The target is branched-chain amino acid aminotransferase from Cryptococcaceae.

Target sequence: MIEPSSSSSSQGIKKTPEAIFTTLRYTSSSSSANLPVKKESLPLLDLHFERLREAFDHFSDRHGKERWGDRPGEDRIWEELKEVLEQTQPGDYRVRIVIHPHGKIEIHCVPAPKDAGPFTLLPSPTRPDKRRPMILDPQDTPANHESAEATDLRLYKTVNRDIYDKAYERGQTNTTDTSHNEVLLHTPTEILETTTSNIAILLPNSRSPKWITPVLSKDTPFLNGVMRRYLLSQGVIEEGEVNIDMIRKVRDEEGGRIIGFNGLR

Starting minibinder sequence: RRRRDTPLYLDLESRSSAEDGLEDARMFRLLEELSKDDDDNLIAAVRWRGFLLLRIGNKGFFPIPPRREGETDEEQVERMLRSR

Here is the predicted structure of the unmutated complex.
């Protein structure tokens, strides 16, 4: 008789996040040196705040106020963010805002990778970082056959990233240390996201070409990224079915495209 | 290790590897772990991609101006602290 696996789930803590976060891009130039940092200098900042609010409130509702406390106000997050950014020299940075239970705010600002490319609000077919090898995750995402706690770690951006770390590792078979595959997560039939990005496709030979991004649902859980929210709001992409057969068609036929995007690129 | 006036230094440039998405995620995870220490007086510095990232107390890590030629990491941090 096979015993149930780990009893650690009886404590409910492994899949409960220690903190939530968002990561955004900040670029400053010499011409803006000595000027106060403005909210307009941070792409999609209000969507980042919205996503942080949604995540905090979700976990507060799930686990109770005695564990999660009061959500920090946006003004407080902004003032701490502004203080950090005003210390930087002109340059290109990745900025991570970490919100802990009880409202502790951590902000980390690091130089962006040299090959990150310019940040853009529209998908561009010529961006070099969109040309990385991509493979389907060898393992299916169980979706609605997971606990609610596991689903939360897909729907909300938390510091508990094991599911993405393991998916990434599964996709690196037969690669060298210097070559890394993008890994596309999927259910048995439906495409979700990569380990780093939301995606959209352009089908080959379409009379009315449209960028289609997967539908977000409990059957197809993935992160509702800030760039995805923006592109949907602008009508640049629209939700639709994206299944594995369509990805093969995009790979194999002329005119088919797949792009990845997130709030950093 | 929690000395008020002594920065904590770590060197993460092992292998001199180029950046990639996985290394960024690991770096943020390490910075988050180093920040679990809730001592407002703790000063820590980490080398990453040729930059020195500084944390003062409970504020997270940020890059400081480049090291001057011949300057040690400690001298760079002292210069930054004097300019605050």
């Amino acid at each position: 008789m096979i015993e149930p696996s780990s009893s650690s789930s009886s404590q409910g803590i492994k899949k409960t996040p220690e903190a939530i976060f968002t990561t955004l891009r900040y670029t400053s130039s010499s011409s803006s040196a000595n000027l106060p940092v403005k909210k307009e200098s941070l792409p999609l900042l209000d969507l980042h705040f919205e996503r942080l609010r949604e995540a905090f409130d979700h976990f507060s509702d799930r686990h109770g106020k005695e564990r999660w406390g009061d959500r920090p106000g946006e003004d407080r997050i902004w003032e701490e963010l502004k203080e950090v950014l005003e210390q930087t020299q002109p340059g290109d940075y990745r900025v991570r805002i970490v919100i802990h239970p009880h409202g502790k705010i951590e902000i980390h600002c690091v130089p962006a990778p040299k090959d990150a490319g310019p940040f853009t609000l529209l998908p561009s077919p010529t961006r070099p970082d969109k040309r990385r090898p991509m493979i389907l995750d060898p393992q299916d995402t169980p979706a609605n056959h997971e606990s609610a706690e596991a689903t939360d770690l897909r729907l909300y951006k938390t510091v508990n990233r094991d599911i993405y770390d393991k998916a990434y590792e599964r996709g690196q078979t037969n690669t060298t240390d210097t070559s890394h595959n993008e890994v596309l997560l999927h259910t048995p039939t439906e495409i979700l996201e990569t380990t780093t990005s939301n995606i959209a496709i352009l089908l080959p030979n379409s009379r009315s070409p449209k960028w289609i991004t997967p539908v977000l649902s409990k059957d197809t859980p993935f992160l509702n990224g800030v760039m995805r929210r923006y592109l949907l709001s602008q009508g640049v992409i629209e939700e639709g079915e994206v299944n594995i057969d369509m990805i093969r068609k995009v790979r194999d036929e002329e005119g088919g495209r797949i792009i990845g995007f997130n709030g950093l690129r | 290790r929690r000395r008020r006036d002594t920065p904590l230094y770590l060197d993460l440039e092992s292998r001199s590897s180029a950046e990639d998405g996985l290394e960024d995620a690991r770096m943020f995870r390490l910075l988050e772990e180093l920040s679990k220490d809730d001592d407002d007086n703790l000063i820590a510095a980490v080398r990453w991609r040729g930059f020195l990232l500084l944390r003062i107390g409970n504020k997270g890590f940020f890059p400081i101006p480049p090291r001057r030629e011949g300057e040690t990491d400690e001298e760079q941090v002292e210069r930054m602290l004097r300019s605050r």

All structures and binding outcomes here are computed predictions, not measurements.

## Round 1: A25E

Problem: Were the binder to carry A25E, how would it fare relative to the starting design?

Solution: Likely better, and it becomes the template, the best design so far. In the binder's first helix, A25 has no lasting target contact, whereas E25 forms a salt bridge with target R96. The longer, acidic side chain probably helps by reaching that positive charge.

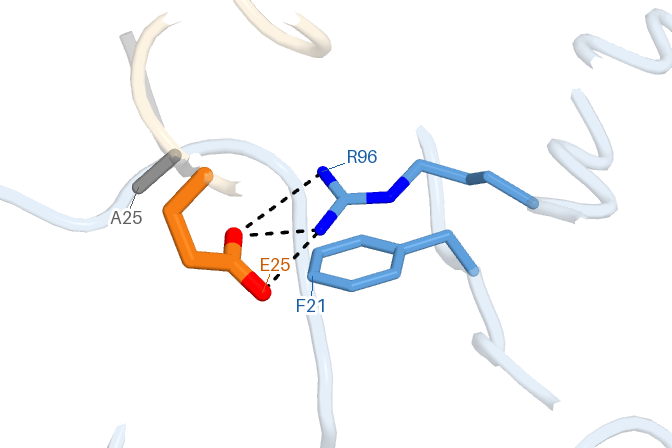
A25E is shown with target F21 and R96, with the old side chain gray, the new one orange and target residues blue. The close-ups each come from a single predicted structure, whose polar contacts are dashed; only those that persist from model to model count as bonds in the text.

## Round 2: G21D

Problem: Would dropping G21D mean missing a better binder?

Solution: Yes, predicted binding improves, and the mutation joins the template. G21, also in the first helix, has no regular partner, but D21 forms salt bridges with target R94, R132 and R265. This arginine cluster appears to reward a negative charge.

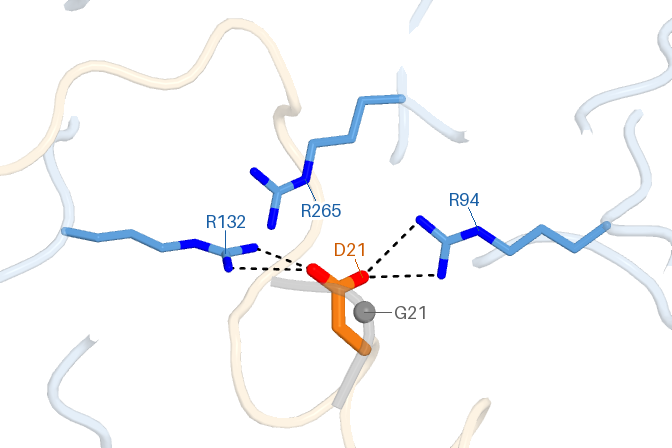
G21D is shown with target R94, R132 and R265.

## Round 3: F62P

Problem: Does F62P gain or lose affinity relative to the template?

Solution: It loses a great deal of predicted affinity, so the template stays. Both residues rest against target Q87 from a binder loop, but proline offers less surface and restricts the backbone. That may explain the drop, along with a lost salt bridge between binder D38 and target K104.

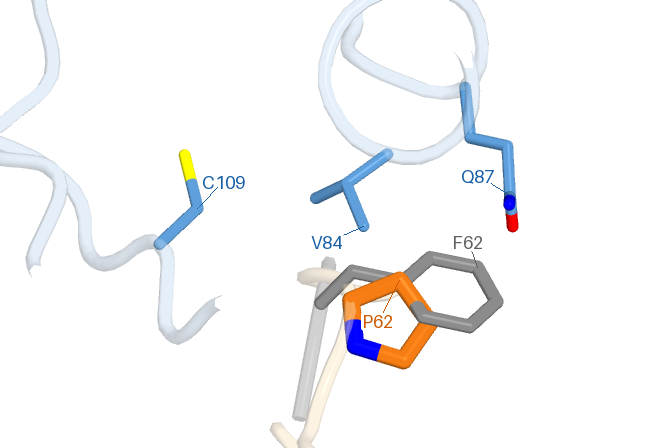
F62P is shown with target V84, Q87 and C109.

## Round 4: W48F/M80Y

Problem: Would W48F/M80Y be preferred over the template?

Solution: Yes, it is predicted to bind better, and both mutations carry forward. In the binder's second strand, W48 lies against target P111, while the smaller F48 meets both V110 and P111. In its second helix, M80 only grazes target Q87, while Y80 hydrogen-bonds to it. Either change could be responsible, since neither is tested alone.

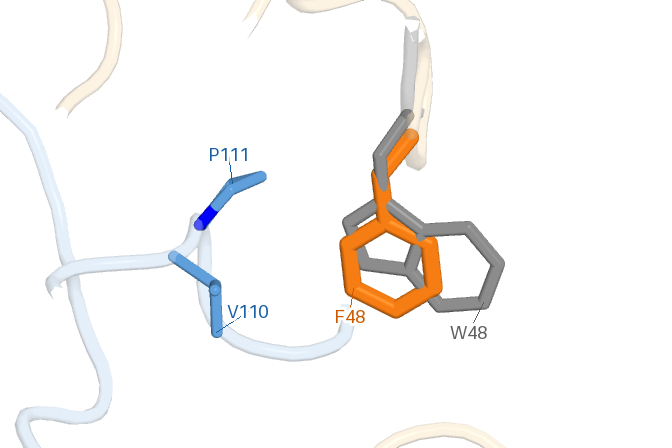
W48F is shown with target V110 and P111.

## Round 5: Y9S

Problem: How would a binder carrying Y9S fare?

Solution: Likely on par with the template, which is kept. Y9, in the binder's first strand, leans on target R131 and P133; the small serine merely brushes M134, I135 and R251. Binder L8 switches its backbone pairing from target M134 to L136, which may compensate.

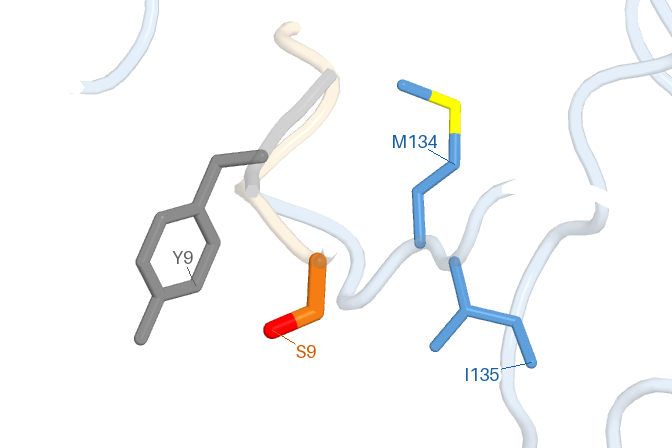
Y9S is shown with target M134 and I135, the old binder overlaid on the new pose.

## Round 6: D11E/P63L

Problem: Would skipping D11E/P63L mean overlooking a better binder?

Solution: No, predicted binding falls sharply. In the binder's first strand, D11 forms salt bridges with target R127, R131 and R257 and backbone bonds with I258 and G260; the longer E11 keeps only R131. Binder loop residue P63 nestles against target T88, Y93 and C109, whereas L63 meets Y93 and P111. The pose moves, and either mutation could be to blame.

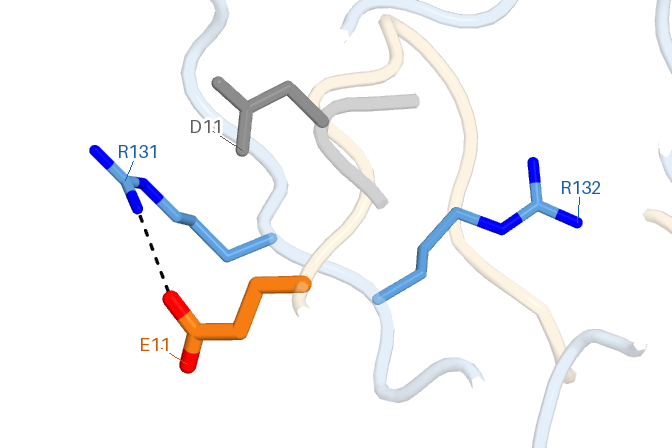
D11E is shown with target R131 and R132, the old binder overlaid on the new pose.

## Round 7: L8N

Problem: Does L8N raise or lower affinity?

Solution: Predicted affinity is about the same, so the template stands. Binder loop residue L8 pairs with the backbone of target M134 and contacts I247 and R251. In a shifted pose, N8 pairs with target L136 instead. Backbone bonds need no particular side chain, which may explain the tolerance.

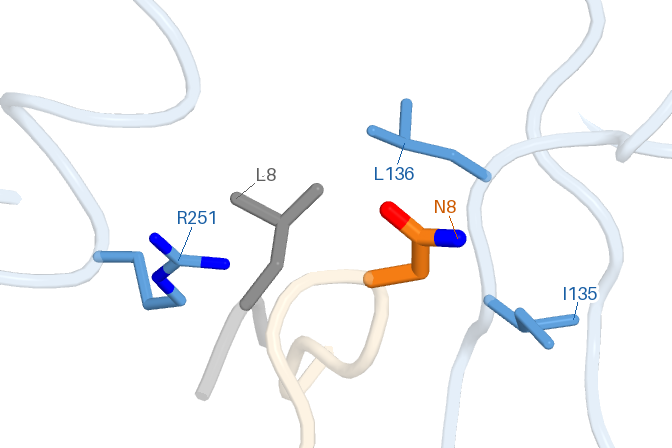
L8N is shown with target I135, L136 and R251, the old binder overlaid on the new pose.

## Round 8: R49Y

Problem: Would R49Y be preferred for engaging the target?

Solution: No, the template is predicted to bind far better. From a binder loop, R49 lies along target P111, A112 and P113 and hydrogen-bonds to the P111 backbone. A rigid ring may be unable to copy this, but the variant cannot be placed reliably, so its contacts are unknown.

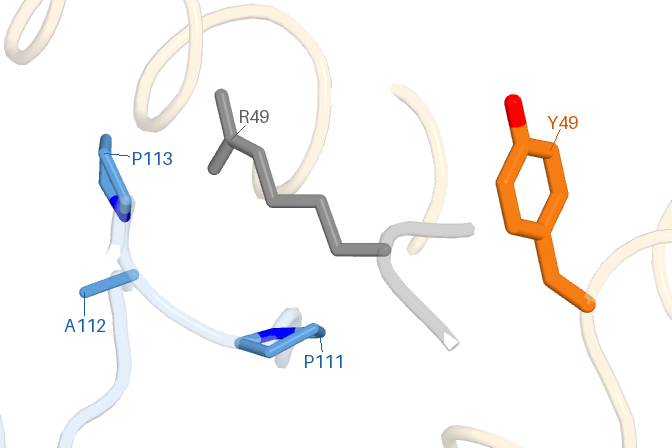
R49Y is shown with target P111, A112 and P113, the variant overlaid on the template's pose.

## Round 9: S17E/P63W

Problem: Were the binder to carry S17E/P63W, how would it compare?

Solution: Likely far worse than the template. Binder loop position 17 trades a backbone hydrogen bond to target R132 for a salt bridge with K130. The bulky W63 keeps target Y93 but exchanges T88 and C109 for Q89, and the binder repositions. This round alone cannot separate the two effects.

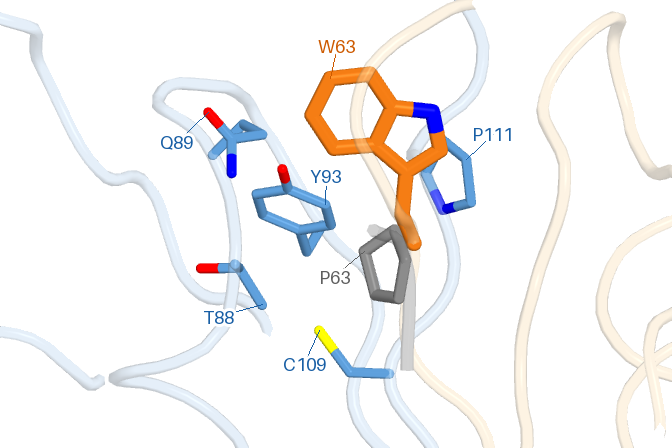
P63W is shown with target T88, Q89, Y93, C109 and P111.

## Round 10: P63W

Problem: Would leaving out the single mutation P63W mean missing an improvement?

Solution: No, modelled binding declines steeply. W63 again sits against target Q89 and Y93 in a displaced pose, without proline's contacts to T88 and C109. This mutation therefore suffices for a large loss, perhaps because tryptophan fits poorly in proline's compact site.

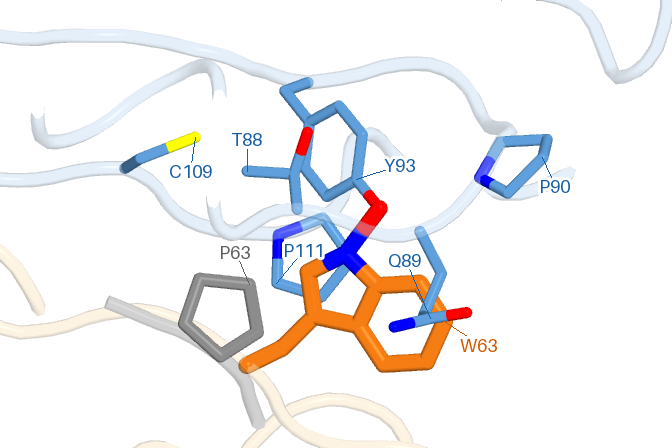
P63W is shown with target T88, Q89, P90, Y93, C109 and P111.

## Round 11: P63Y

Problem: Is affinity gained or lost with P63Y?

Solution: Much of the predicted affinity is lost. Like tryptophan, tyrosine touches target Q89 and Y93, gives up T88 and C109, and alters the pose. Even a single aromatic ring seems a poor match here.

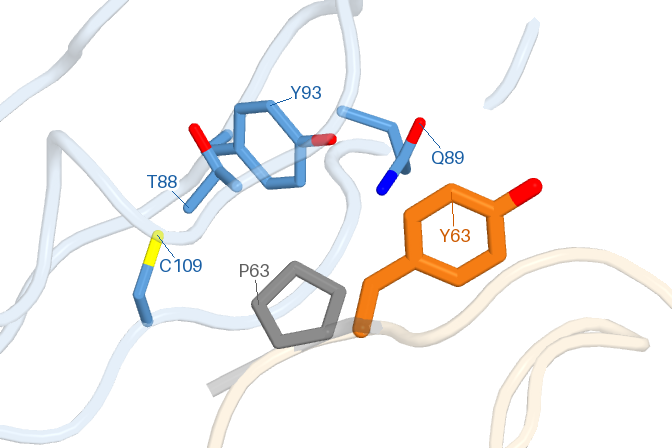
P63Y is shown with target T88, Q89, Y93 and C109.

## Round 12: R49I

Problem: Would R49I be favored over the template?

Solution: No, it is expected to bind far worse. The binder shifts, and I49 finds no stable partner to replace target P111, A112 and P113. Isoleucine probably lacks the reach, and its side chain cannot donate a hydrogen bond.

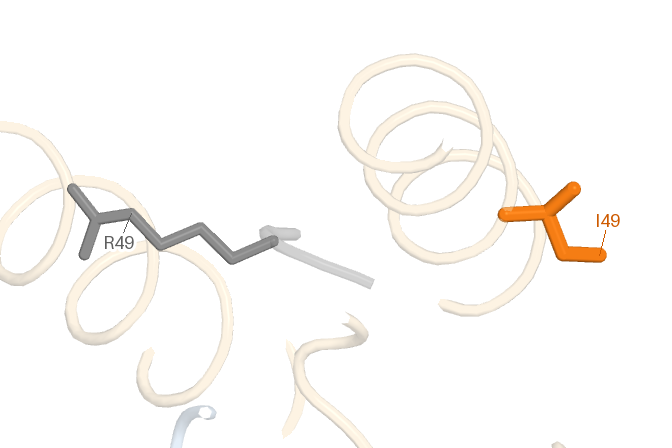
R49I is shown with the old binder overlaid on the new pose and no target residue near enough to draw.

## Round 13: E25H/P63A

Problem: How would the binder fare with E25H/P63A?

Solution: Likely worse than the template. H25 replaces the salt bridge to target R96 with a hydrogen bond and touches R161. A63 keeps target Y93 and bonds through its backbone to T88 and Q89, but loses C109. Weaker charge pairing, a looser loop or both may be responsible.

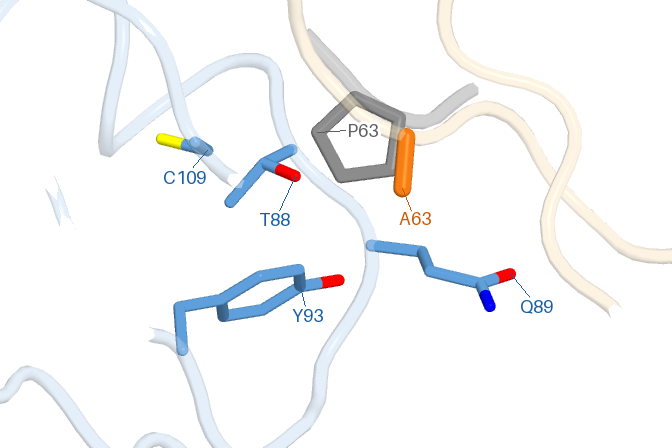
P63A is shown with target T88, Q89, Y93 and C109.

## Round 14: S14T/R49N

Problem: Would discarding S14T/R49N mean losing a better binder?

Solution: No, predicted binding declines. As the pose changes, binder loop position 14 leaves target R265 to contact R132 and the K130 backbone. The short N49 holds none of arginine's contacts, echoing R49I, though its share of the loss is not isolated.

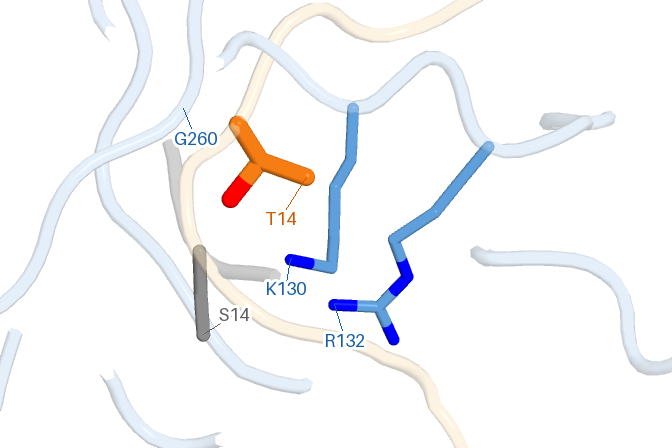
S14T is shown with target K130, R132 and G260, the old binder overlaid on the new pose.

## Round 15: G60P

Problem: Does G60P strengthen or weaken binding?

Solution: It greatly weakens predicted binding. Binder G60 skims target I107 and H108, while P60 presses on V84 in a shifted pose. Proline may distort the loop just before binder F61, whose backbone bonds to target H108 and C109 in the template.

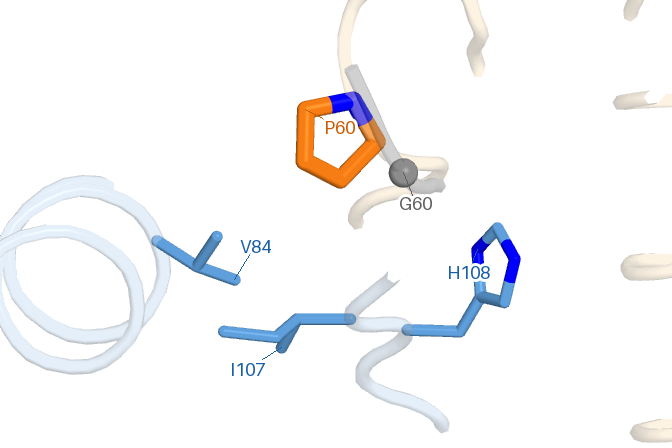
G60P is shown with target V84, I107 and H108.

## Round 16: R4M/K59R

Problem: Would R4M/K59R be the preferred binder?

Solution: No, predicted binding is about equal, so the template stays. Near the binder's N-terminus, R4 scarcely reaches target R251 and D252, and M4 has no persistent contact. In a binder loop, R59 preserves lysine's salt bridge with target E83. Although the pose moves, little seems to be sacrificed at either site.

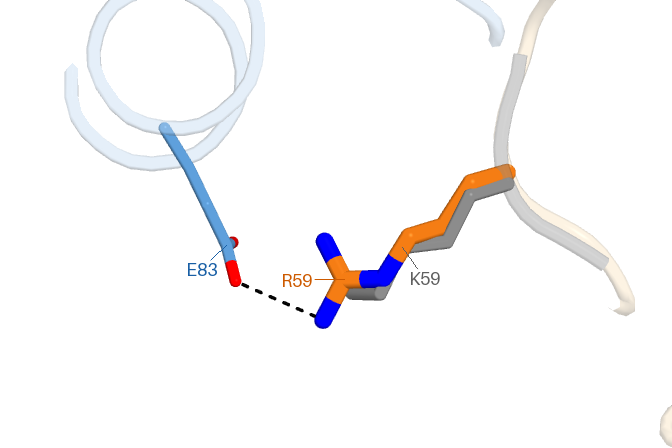
K59R is shown with target E83.

## Round 17: D24Q

Problem: Were the binder to carry D24Q, how would it fare?

Solution: Likely worse than the template. In the binder's first helix, D24 forms a salt bridge with target R94. Neutral Q24 instead bonds to the target's P111 backbone and touches A112 and P113, which apparently does not repay the lost charge pair.

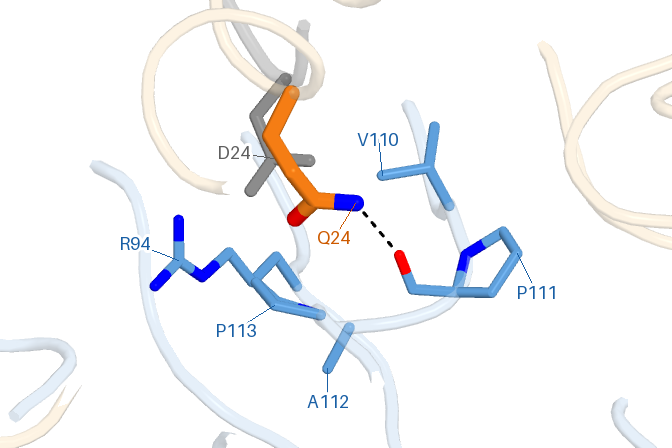
D24Q is shown with target R94, V110, P111, A112 and P113.

## What the target wants

The best design carries G21D/A25E/W48F/M80Y and is predicted to bind far better than the start, with a confidently modelled interface.

Final sequence: RRRRDTPLYLDLESRSSAEDDLEDERMFRLLEELSKDDDDNLIAAVRFRGFLLLRIGNKGFFPIPPRREGETDEEQVERYLRSR

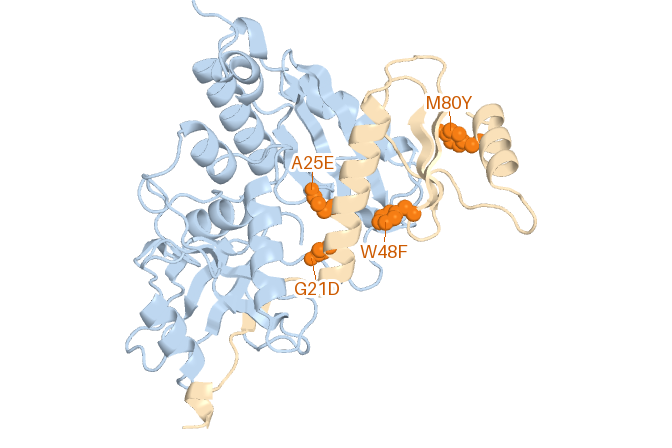
The final complex is shown with the target pale blue, the binder pale orange and the side chains changed by G21D/A25E/W48F/M80Y as orange spheres.

The predictions favor acidic side chains at binder positions 21, 24 and 25, facing target R94, R96 and R132. They also favor binder F48 against target V110 and P111 together with binder Y80 at target Q87, a combination tested only as a pair. Binder D11 appears well suited to another arginine cluster, though it is never changed alone.

In the binder's loops, the predictions favor a long, hydrogen-bonding arginine at 49, glycine at 60, phenylalanine at 62 and compact proline at 63. Positions 4, 8, 9 and 59 tolerate the mutations tried. The changes to avoid are neutralizing D24, replacing R49, putting proline at 60 or 62, and placing large aromatic side chains at 63.